Interviewer: The target is a putative thioesterase domain-containing protein from Piscirickettsiaceae: MTDSTHTPKALKSLETLLHQDIPLTQSMGLQVMEATADSLRLRAPLQNNINHKSTAFGGSLYATAVLTGWGLIHLALTEHDLHGHIVIQESHTRFLKPVKADIETRCRFESEPQLATFLKTYHRKGRARIQLTTEIYNEAQELATVFEGQYVVHR

The starting binder is an antibody Fv: VH: EVQLVQSGAEVKKPGSSVKVSCKASGGWFTVRIMSWVRQAPGQGLEWMGGIDPVLDIANYAQKFQGRVTITADESTSTAYMELSSLRSEDTAVYYCARHRPQNPNLDSWGQGTLVTVSS VL: NFMLTQPHSVSESPGKTVTISCTRSSGSIDSNNVYWYQQRPGSAPTTVIYRNTQRPSGVPDRFSGSIDSSSNSASLTISGLKTEDEADYYCQSYDSSLKNIVFGGGTKLTVL

Backbone model:
């Protein structure tokens, strides 16, 4: 594939969709950084998402993380010409270390069979679940936040 | 980085069928459409159809509807094109090519499989 | 399906510029991206332009693509022609309603 990574225009289109459909993301300064067939990275500037201790606000860490999984699922559905409503059903967030720089998230599908099963189930039954993990590394490249979310896609 | 390797050349009699395989390596099989494109000697490219290997949804050009069957086997990362009721005008090189459904850049092509139909 | 019409052949001298047109018969050329392929005898096609105007890595910058909405067409332009550019060229687009790939008829480029 001459271009397996989404182009800057495609990334901007997803970013615009997020800002339009989820207006809070505009205030957060949410940016789409990179997307591949199986992964997504988002960023939120620290200055828009700072707490009283000059580190990233925990609510913003959560919001950016949940939306990274949402965006990844959205891209996968679009890749297969599928449409659906993506919601978070359950989540667990562990705040391991403070984040003293821009929030940068990373989410990827665990495996090709996981993605294939999810897409097949959704296509056949109109409803499917998928567990995704989103990670946030701090300025020292240490794992700082782990978000585990069970997403549901329905018609 | 994705390689598409097709089965070898075939010589067939009119009225018979041919099944050409296309094995993908070097990337996720499930995240792209596999299309089949043929080219008769001295002629242009002709799209025959394609398959989403995850959803098992195939679409066919109307010209080939009823004669072509495109399938996929996820476990071997292999797609197949079967063309039935062969005639001499089906003599062509058959290519597999990989693309996305919403941005169908055919940027990975198999080497081509020559199918010759003669009595 | 709509059709994509290309000239059957074009020719030009080395060092000159050639433009190959690709006209869509119905619906807007802007509805879907246009792709351009180069094919030499005995070889599979290779992409020289994707998403209307983009060059893959390794394609010389003398290849360019453009869209003209008013004439409902796409164009491949090759400047500084070299003898190695002698090949067949195909435009391609997509019919999203039928989920069909549509090729132009192809253009033989001769470099004299």
């Amino acid at each position: 594939m001459t271009d397996s990574t989404h182009t800057p225009k495609a990334l901007k289109s997803l970013e615009t969709l997020l800002h339009q459909d989820i207006p809070l993301t505009q205030s957060m300064g949410l940016q789409v950084m990179e997307a591949t067939a199986d992964s997504l990275r988002l960023r939120a500037p620290l200055q828009n998402n700072i707490n009283h201790k000059s580190t990233a606000f925990g609510g913003s860490l959560y919001a950016t993380a949940v939306l990274t999984g949402w965006g990844l699922i959205h891209l996968a559905l679009t890749e297969h010409d599928l449409h659906g409503h993506i919601v978070i059903q359950e989540s667990h967030t562990r705040f391991l270390k403070p984040v003293k720089a821009d929030i940068e998230t990373r989410c990827r599908f665990e495996s090709e069979p996981q993605l294939a099963t999810f897409l097949k189930t959704y296509h056949r039954k109109g409803r499917a679940r998928i567990q995704l993990t989103t990670e946030i590394y701090n300025e020292a490249q240490e794992l700082a936040t782990v978000f585990e979310g069970q997403y549901v896609v329905h018609r | 980085e994705v390689q598409l390797v097709q089965s070898g050349a075939e010589v067939k009699k009119p009225g018979s069928s041919v099944k050409v395989s296309c094995k993908a390596s070097g990337g996720w099989f499930t995240v792209r459409i596999m299309s089949w494109v043929r080219q008769a000697p001295g002629q242009g490219l002709e799209w025959m159809g394609g398959i989403d290997p995850v959803l098992d949804i195939a679409n066919y050009a109307q010209k080939f509807q009823g004669r072509v069957t495109i399938t996929a086997d996820e476990s071997t990362s292999t797609a197949y094109m079967e063309l039935s009721s062969l005639r001499s005008e089906d003599t062509a090189v058959y290519y597999c090519a990989r693309h996305r459904p919403q941005n169908p850049n055919l940027d990975s092509w198999g080497q081509g499989t020559l199918v010759t139909v003669s009595s | 399906n709509f059709m994509l019409t290309q000239p059957h052949s074009v020719s030009e001298s080395p060092g000159k510029t050639v433009t190959i047109s690709c006209t869509r018969s119905s619906g807007s050329i802007d509805s879907n991206n246009v792709y351009w392929y180069q094919q030499r005898p005995g070889s599979a096609p290779t992409t020289v332009i994707y998403r209307n105007t983009q060059r893959p890595s390794g394609v010389p910058d003398r290849f360019s693509g453009s869209i003209d909405s008013s004439s409902n067409s796409a164009s491949l332009t090759i400047s500084g022609l070299k003898t190695e550019d002698e090949a067949d060229y195909y435009c391609q687009s997509y019919d999203s309603s039928l989920k069909n790939i549509v090729f132009g008829g192809g253009t033989k480029l001769t470099v004299l």

Where do they meet?

Designer: The site spans the target's N-terminal loop, a polar patch of Glu79, His80 and Asp81, and a helical face from Glu112 to His123. Binder residues carry H: or L: for the heavy or light chain, target residues have no prefix, and numbering is sequential along each chain. Every structure and binding outcome here is computed, not measured. Each mutant is compared with the template, the best design so far.

Interviewer: What does H:Phe29Arg do?

Designer: H:Phe29, in CDR-H1, hydrogen-bonds to Glu112 through its backbone. The mutant scores far below the template, and the model cannot place it reliably. Arginine has the same backbone groups, so the ring may matter indirectly, by supporting the loop's shape.

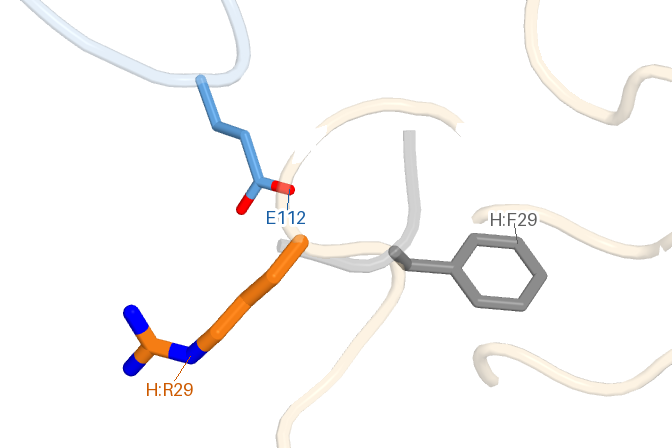
H:Phe29Arg beside Glu112, with the old side chain gray, the new one orange and target residues blue. In every panel, a dashed line is a polar contact in that particular model; the text counts only contacts that most of the models share.

Interviewer: And L:Asp30Gly, in CDR-L1?

Designer: That aspartate has no lasting contact with the target. The modelled interaction is essentially unchanged. Glycine finds no partner either, and although H:Val54 loses its contact with His80, that seems to cost little.

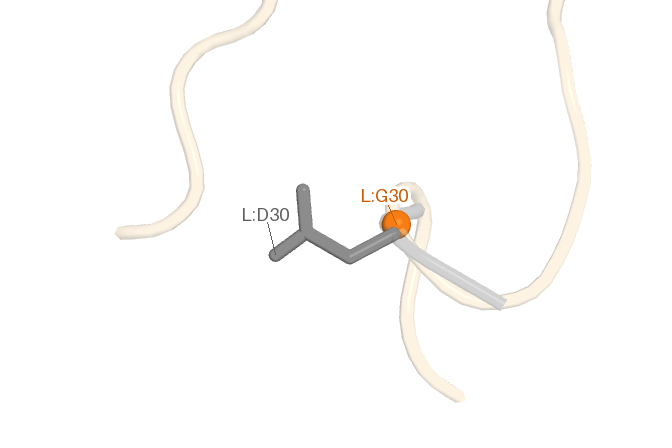
L:Asp30Gly, with the old binder laid onto the new pose and no target residue close enough to draw.

Interviewer: What about H:Val54Tyr?

Designer: This CDR-H2 valine rests against His80, Leu119 and Lys120. The replacement is computed to be unfavorable. The antibody adopts a different pose, where the tyrosine lies against Arg127 and Val152, hydrogen-bonds to Arg127 through its own backbone, and bonds to the backbone of Val153. The large ring probably does not fit where valine sits.

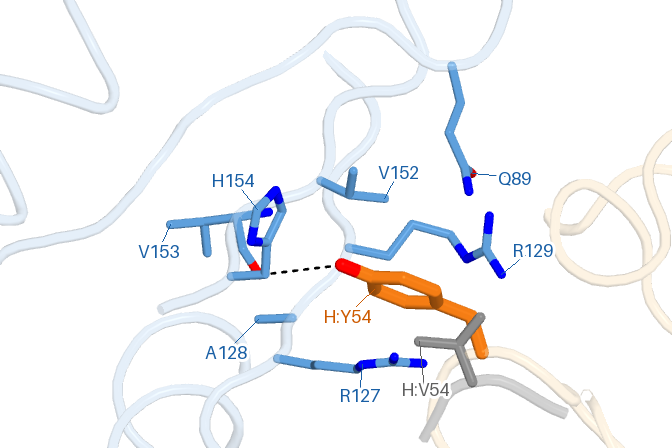
H:Val54Tyr near Arg127, Val152 and Val153, with the old binder laid onto the new pose.

Interviewer: How does H:Val31Glu fare?

Designer: H:Val31, in CDR-H1, makes a hydrophobic contact with Leu115. With glutamate, the antibody is far less likely to bind, by the model, and no dependable pose emerges. A carboxylate is costly to strip of water beside a leucine, and nearby Glu112 may repel it too.

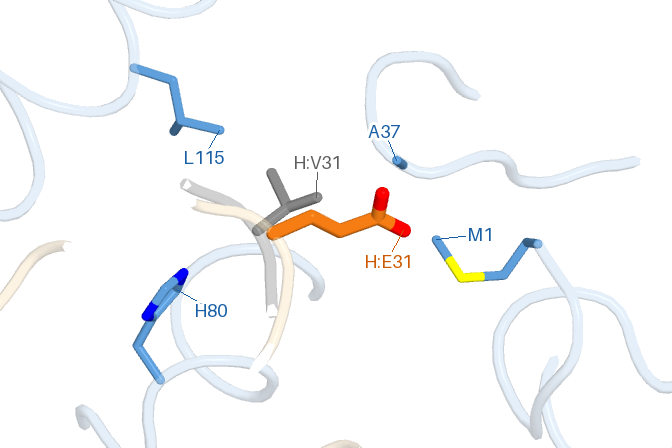
H:Val31Glu with Met1, Ala37, His80 and Leu115.

Interviewer: What happens with H:Phe29His?

Designer: This again replaces the phenylalanine whose backbone bonds to Glu112. The modelled interaction gets much weaker, with no trustworthy placement on the target. Histidine is aromatic but smaller and more polar. Taken with arginine, it suggests that the loop needs hydrophobic bulk here.

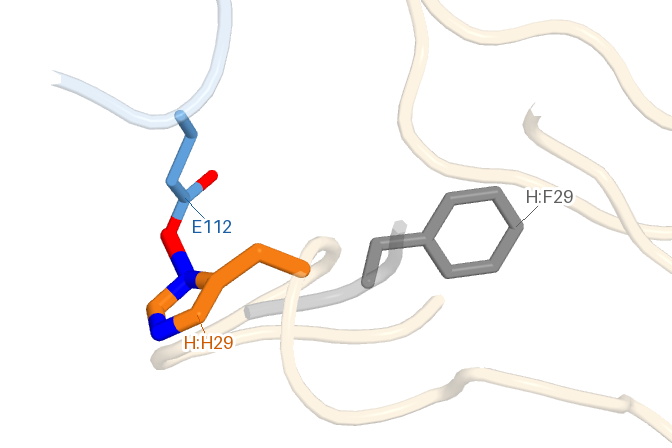
H:Phe29His beside Glu112.

Interviewer: And H:Arg100Pro, in CDR-H3?

Designer: The arginine lies against His6 and Glu79 and forms a salt bridge with the latter. Proline is computed to be strongly unfavorable, leaving the pose uncertain. It has neither the charge nor the reach to link those two parts of the target, and its rigid backbone may also distort the loop.

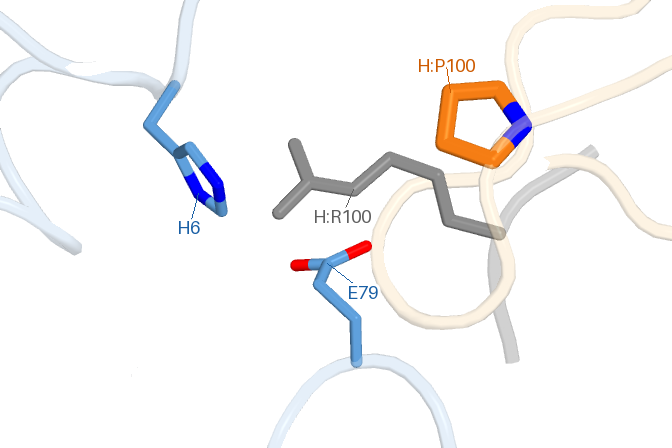
H:Arg100Pro with His6 and Glu79.

Interviewer: What comes of H:Thr30Ile?

Designer: This CDR-H1 threonine touches Ala116, and its backbone hydrogen-bonds to Glu112. The mutant scores above the template and takes its place. Isoleucine keeps both contacts and also presses against Glu112. It is branched like threonine but larger and nonpolar, so it probably covers the helix better.

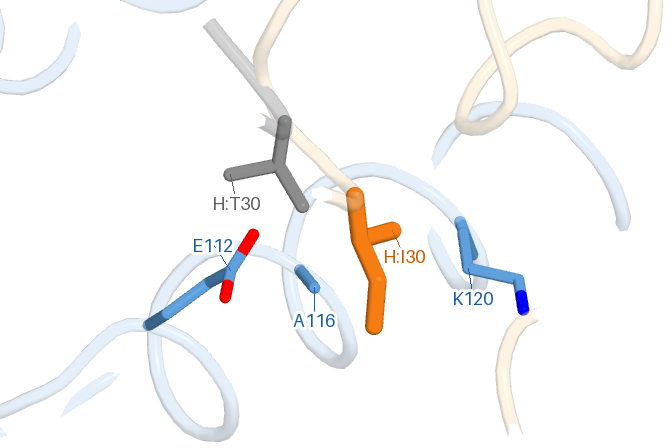
H:Thr30Ile with Glu112, Ala116 and Lys120.

Interviewer: With H:Ile30 in place, what does H:Val31Met do?

Designer: The valine now touches Glu112, Leu115 and Ala116, with a backbone hydrogen bond to Glu112. The modelled interaction gets weaker, so valine stays. Methionine retains only Leu115. Other residues gain contacts with Leu115, Ala116 and Thr78, but Glu79 loses its packing with H:Arg100 and its hydrogen bonds with H:Gln102. The longer side chain may shift how the loops sit.

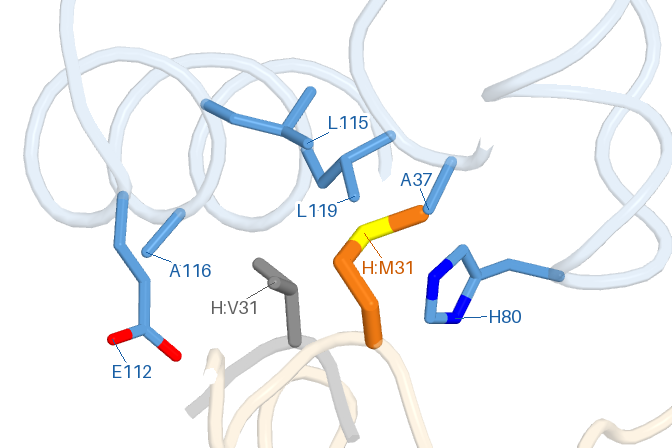
H:Val31Met among target residues including Glu112, Leu115 and Ala116.

Interviewer: And next door, H:Arg32Tyr?

Designer: In the template, this arginine forms a salt bridge with Asp3. The replacement is computed to be favorable and is carried forward. Tyrosine only grazes Ser4, but its neighbors rearrange: H:Trp28 reaches Phe109, H:Ile30 reaches Leu115, and H:Val31 trades Glu112 and Leu115 for Ala37. The tyrosine's own contact does not explain the gain, which may come from how CDR-H1 settles.

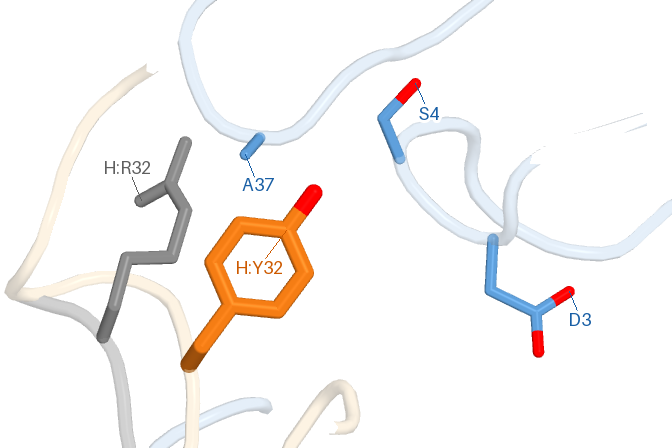
H:Arg32Tyr with Asp3, Ser4 and Ala37.

Interviewer: How does L:Asp30Gly behave on this template?

Designer: The aspartate still has no steady partner on the target, and the mutant scores about level. Glycine adds no contact, while H:Asn105 stops resting against Asp3. The position appears peripheral, and the template stands.

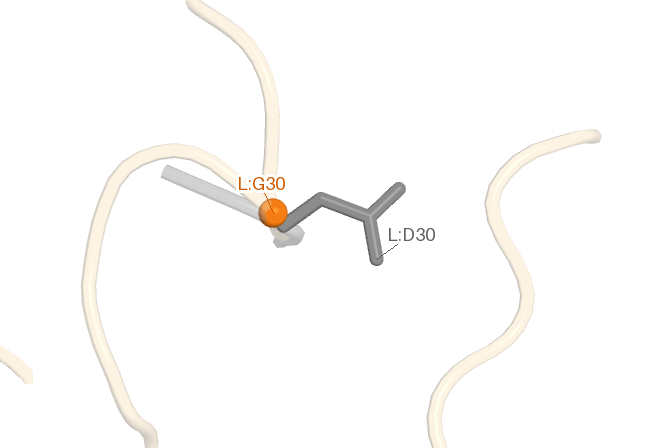
L:Asp30Gly, with no target residue near enough to draw.

Interviewer: And H:Val31Met, now beside H:Tyr32?

Designer: Here the valine touches only Ala37. The mutant is less likely to bind, by the model. Methionine keeps Ala37 and adds Leu115, while H:Asn105 loses its packing with Asp3. Those contacts do not clearly explain the drop, but both templates seem to prefer compact valine to a long, flexible chain.

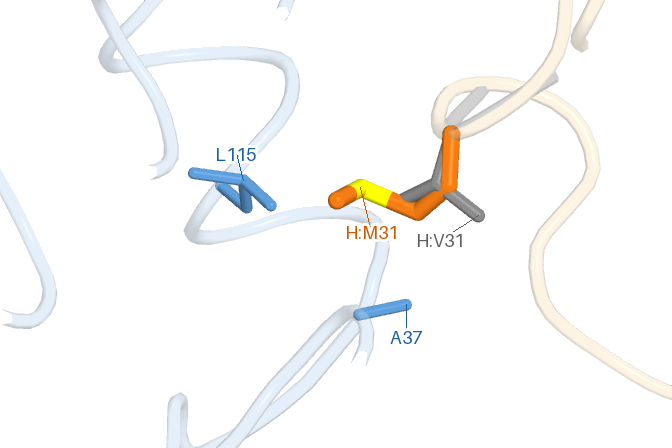
H:Val31Met with Ala37 and Leu115.

Interviewer: What does H:Pro101Lys change?

Designer: This CDR-H3 proline leans on Glu79. The replacement is computed to be neutral and is not kept. Lysine holds that contact, adds a backbone hydrogen bond to Glu79 and forms a salt bridge with Asp81. However, H:Gln102 loses a bond to Glu79, and H:Asn103 and H:Asn105 lose contacts with Asp3, so gains and losses plausibly cancel.

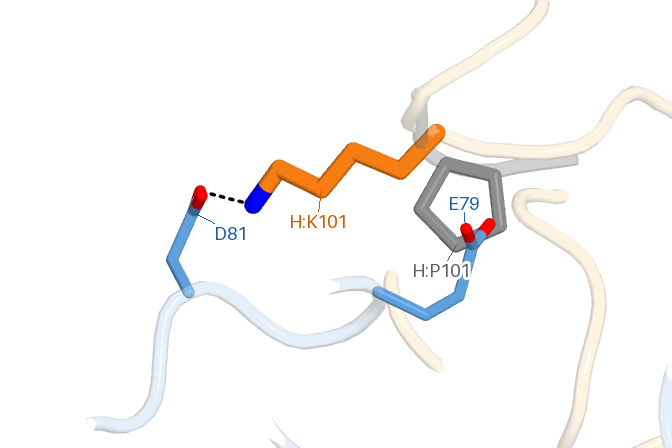
H:Pro101Lys with Glu79 and Asp81.

Interviewer: What about L:Pro56Val, in CDR-L2?

Designer: The proline just brushes Met1. The mutant is about as likely to bind as the template, by the model, so proline stays. Valine makes no persistent contact, suggesting that this edge contributes little.

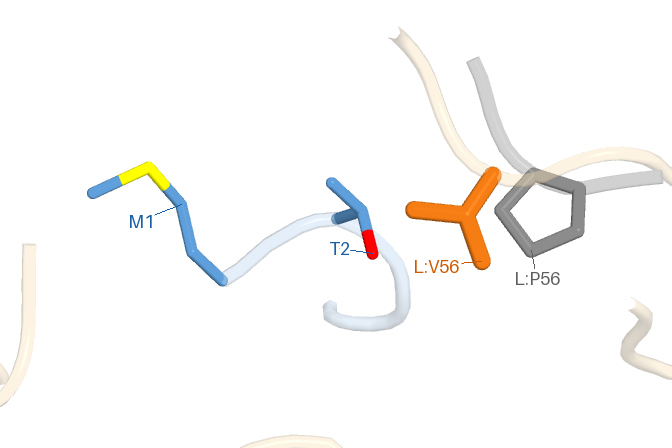
L:Pro56Val with Met1 and Thr2.

Interviewer: And H:Asn105Lys?

Designer: This CDR-H3 asparagine sits against Asp3 and hydrogen-bonds to it. The modelled interaction holds about steady, and the template is unchanged. Despite its charge, lysine forms no stable pair with Asp3, and H:Asn103 loses its bond there too. These bonds to a probably flexible terminus may be worth little.

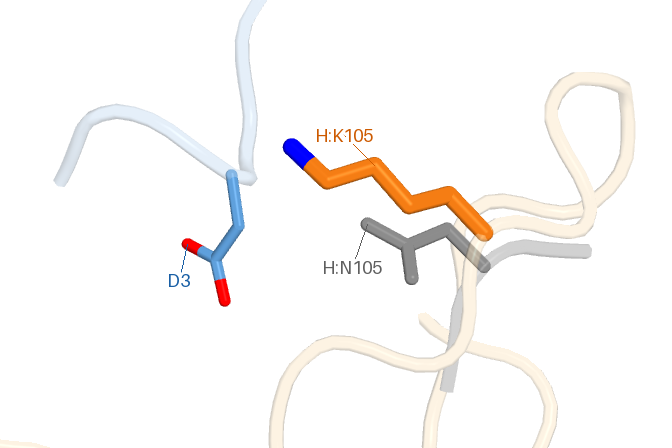
H:Asn105Lys beside Asp3.

Interviewer: What happens with H:Asp52Leu?

Designer: This CDR-H2 aspartate hydrogen-bonds to His80. The mutant scores far above the template and replaces it. Leucine lies against His80, and the backbone of H:Val31 now bonds to both His80 and Glu112. That valine also regains packing with Glu112 and leaves Ala37, while H:Trp28 leaves Phe109 and H:Ile30 leaves Leu115. Leucine probably avoids the cost of partly burying a charge and frees His80 to pair with CDR-H1.

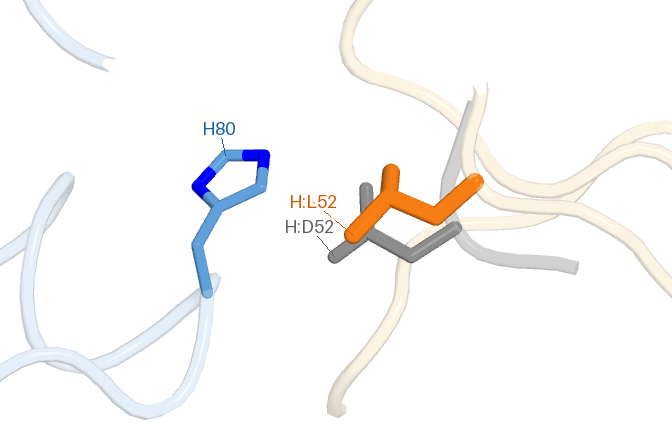
H:Asp52Leu beside His80.

Interviewer: How does H:Asp107Ser fare?

Designer: This CDR-H3 aspartate touches Thr2 and hydrogen-bonds to the backbone of Asp3. The replacement is computed to make little difference and is not adopted. Serine rests against Met1 and Asp3, while H:Arg100 loses a bond to the backbone of Thr5. The terminus seems to accommodate either arrangement.

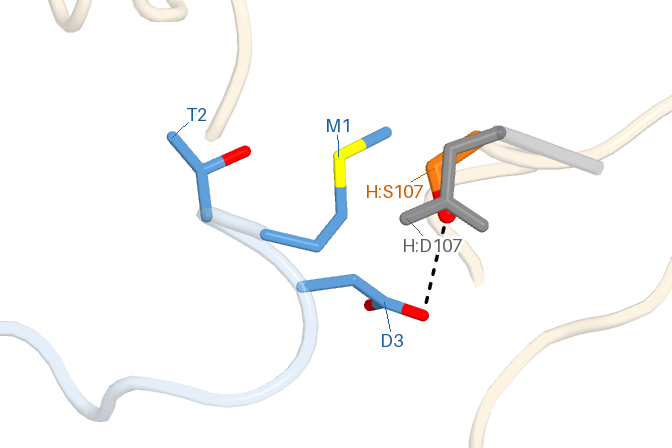
H:Asp107Ser with Met1, Thr2 and Asp3.

Interviewer: Which design ranks highest overall?

Designer: The one combining H:Thr30Ile, H:Arg32Tyr and H:Asp52Leu, which scores far above the start and has a confidently predicted interface: VH: EVQLVQSGAEVKKPGSSVKVSCKASGGWFIVYIMSWVRQAPGQGLEWMGGILPVLDIANYAQKFQGRVTITADESTSTAYMELSSLRSEDTAVYYCARHRPQNPNLDSWGQGTLVTVSS VL: NFMLTQPHSVSESPGKTVTISCTRSSGSIDSNNVYWYQQRPGSAPTTVIYRNTQRPSGVPDRFSGSIDSSSNSASLTISGLKTEDEADYYCQSYDSSLKNIVFGGGTKLTVL

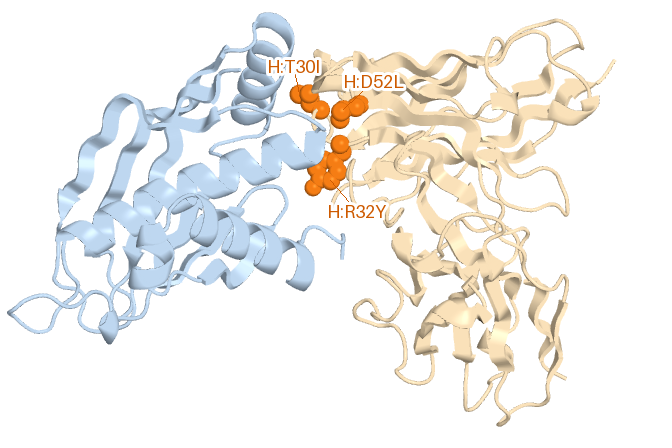
The whole final complex, with the target pale blue, the binder pale orange and side chains that differ from the start as orange spheres.

Interviewer: So what does this target want from a binder?

Designer: The predictions favor a nonpolar surface along the target helix from Glu112 to His123, supplied by H:Trp28, H:Ile30, H:Val31, H:Val54 and H:Leu55, with the CDR-H1 backbone hydrogen-bonding to Glu112. They favor leucine over aspartate at H:52, against His80, tyrosine over arginine at H:32, and phenylalanine at H:29, probably for loop shape.

Around that core, the best model pairs opposite charges: H:Arg100 with Glu79, L:Lys99 with Asp81, L:Arg51 with Asp3 and H:Glu74 with Lys120, though only the first is probed by a replacement. The predictions argue against polar or charged residues at H:29, long or acidic ones at H:31, a bulky ring at H:54 and proline at H:100.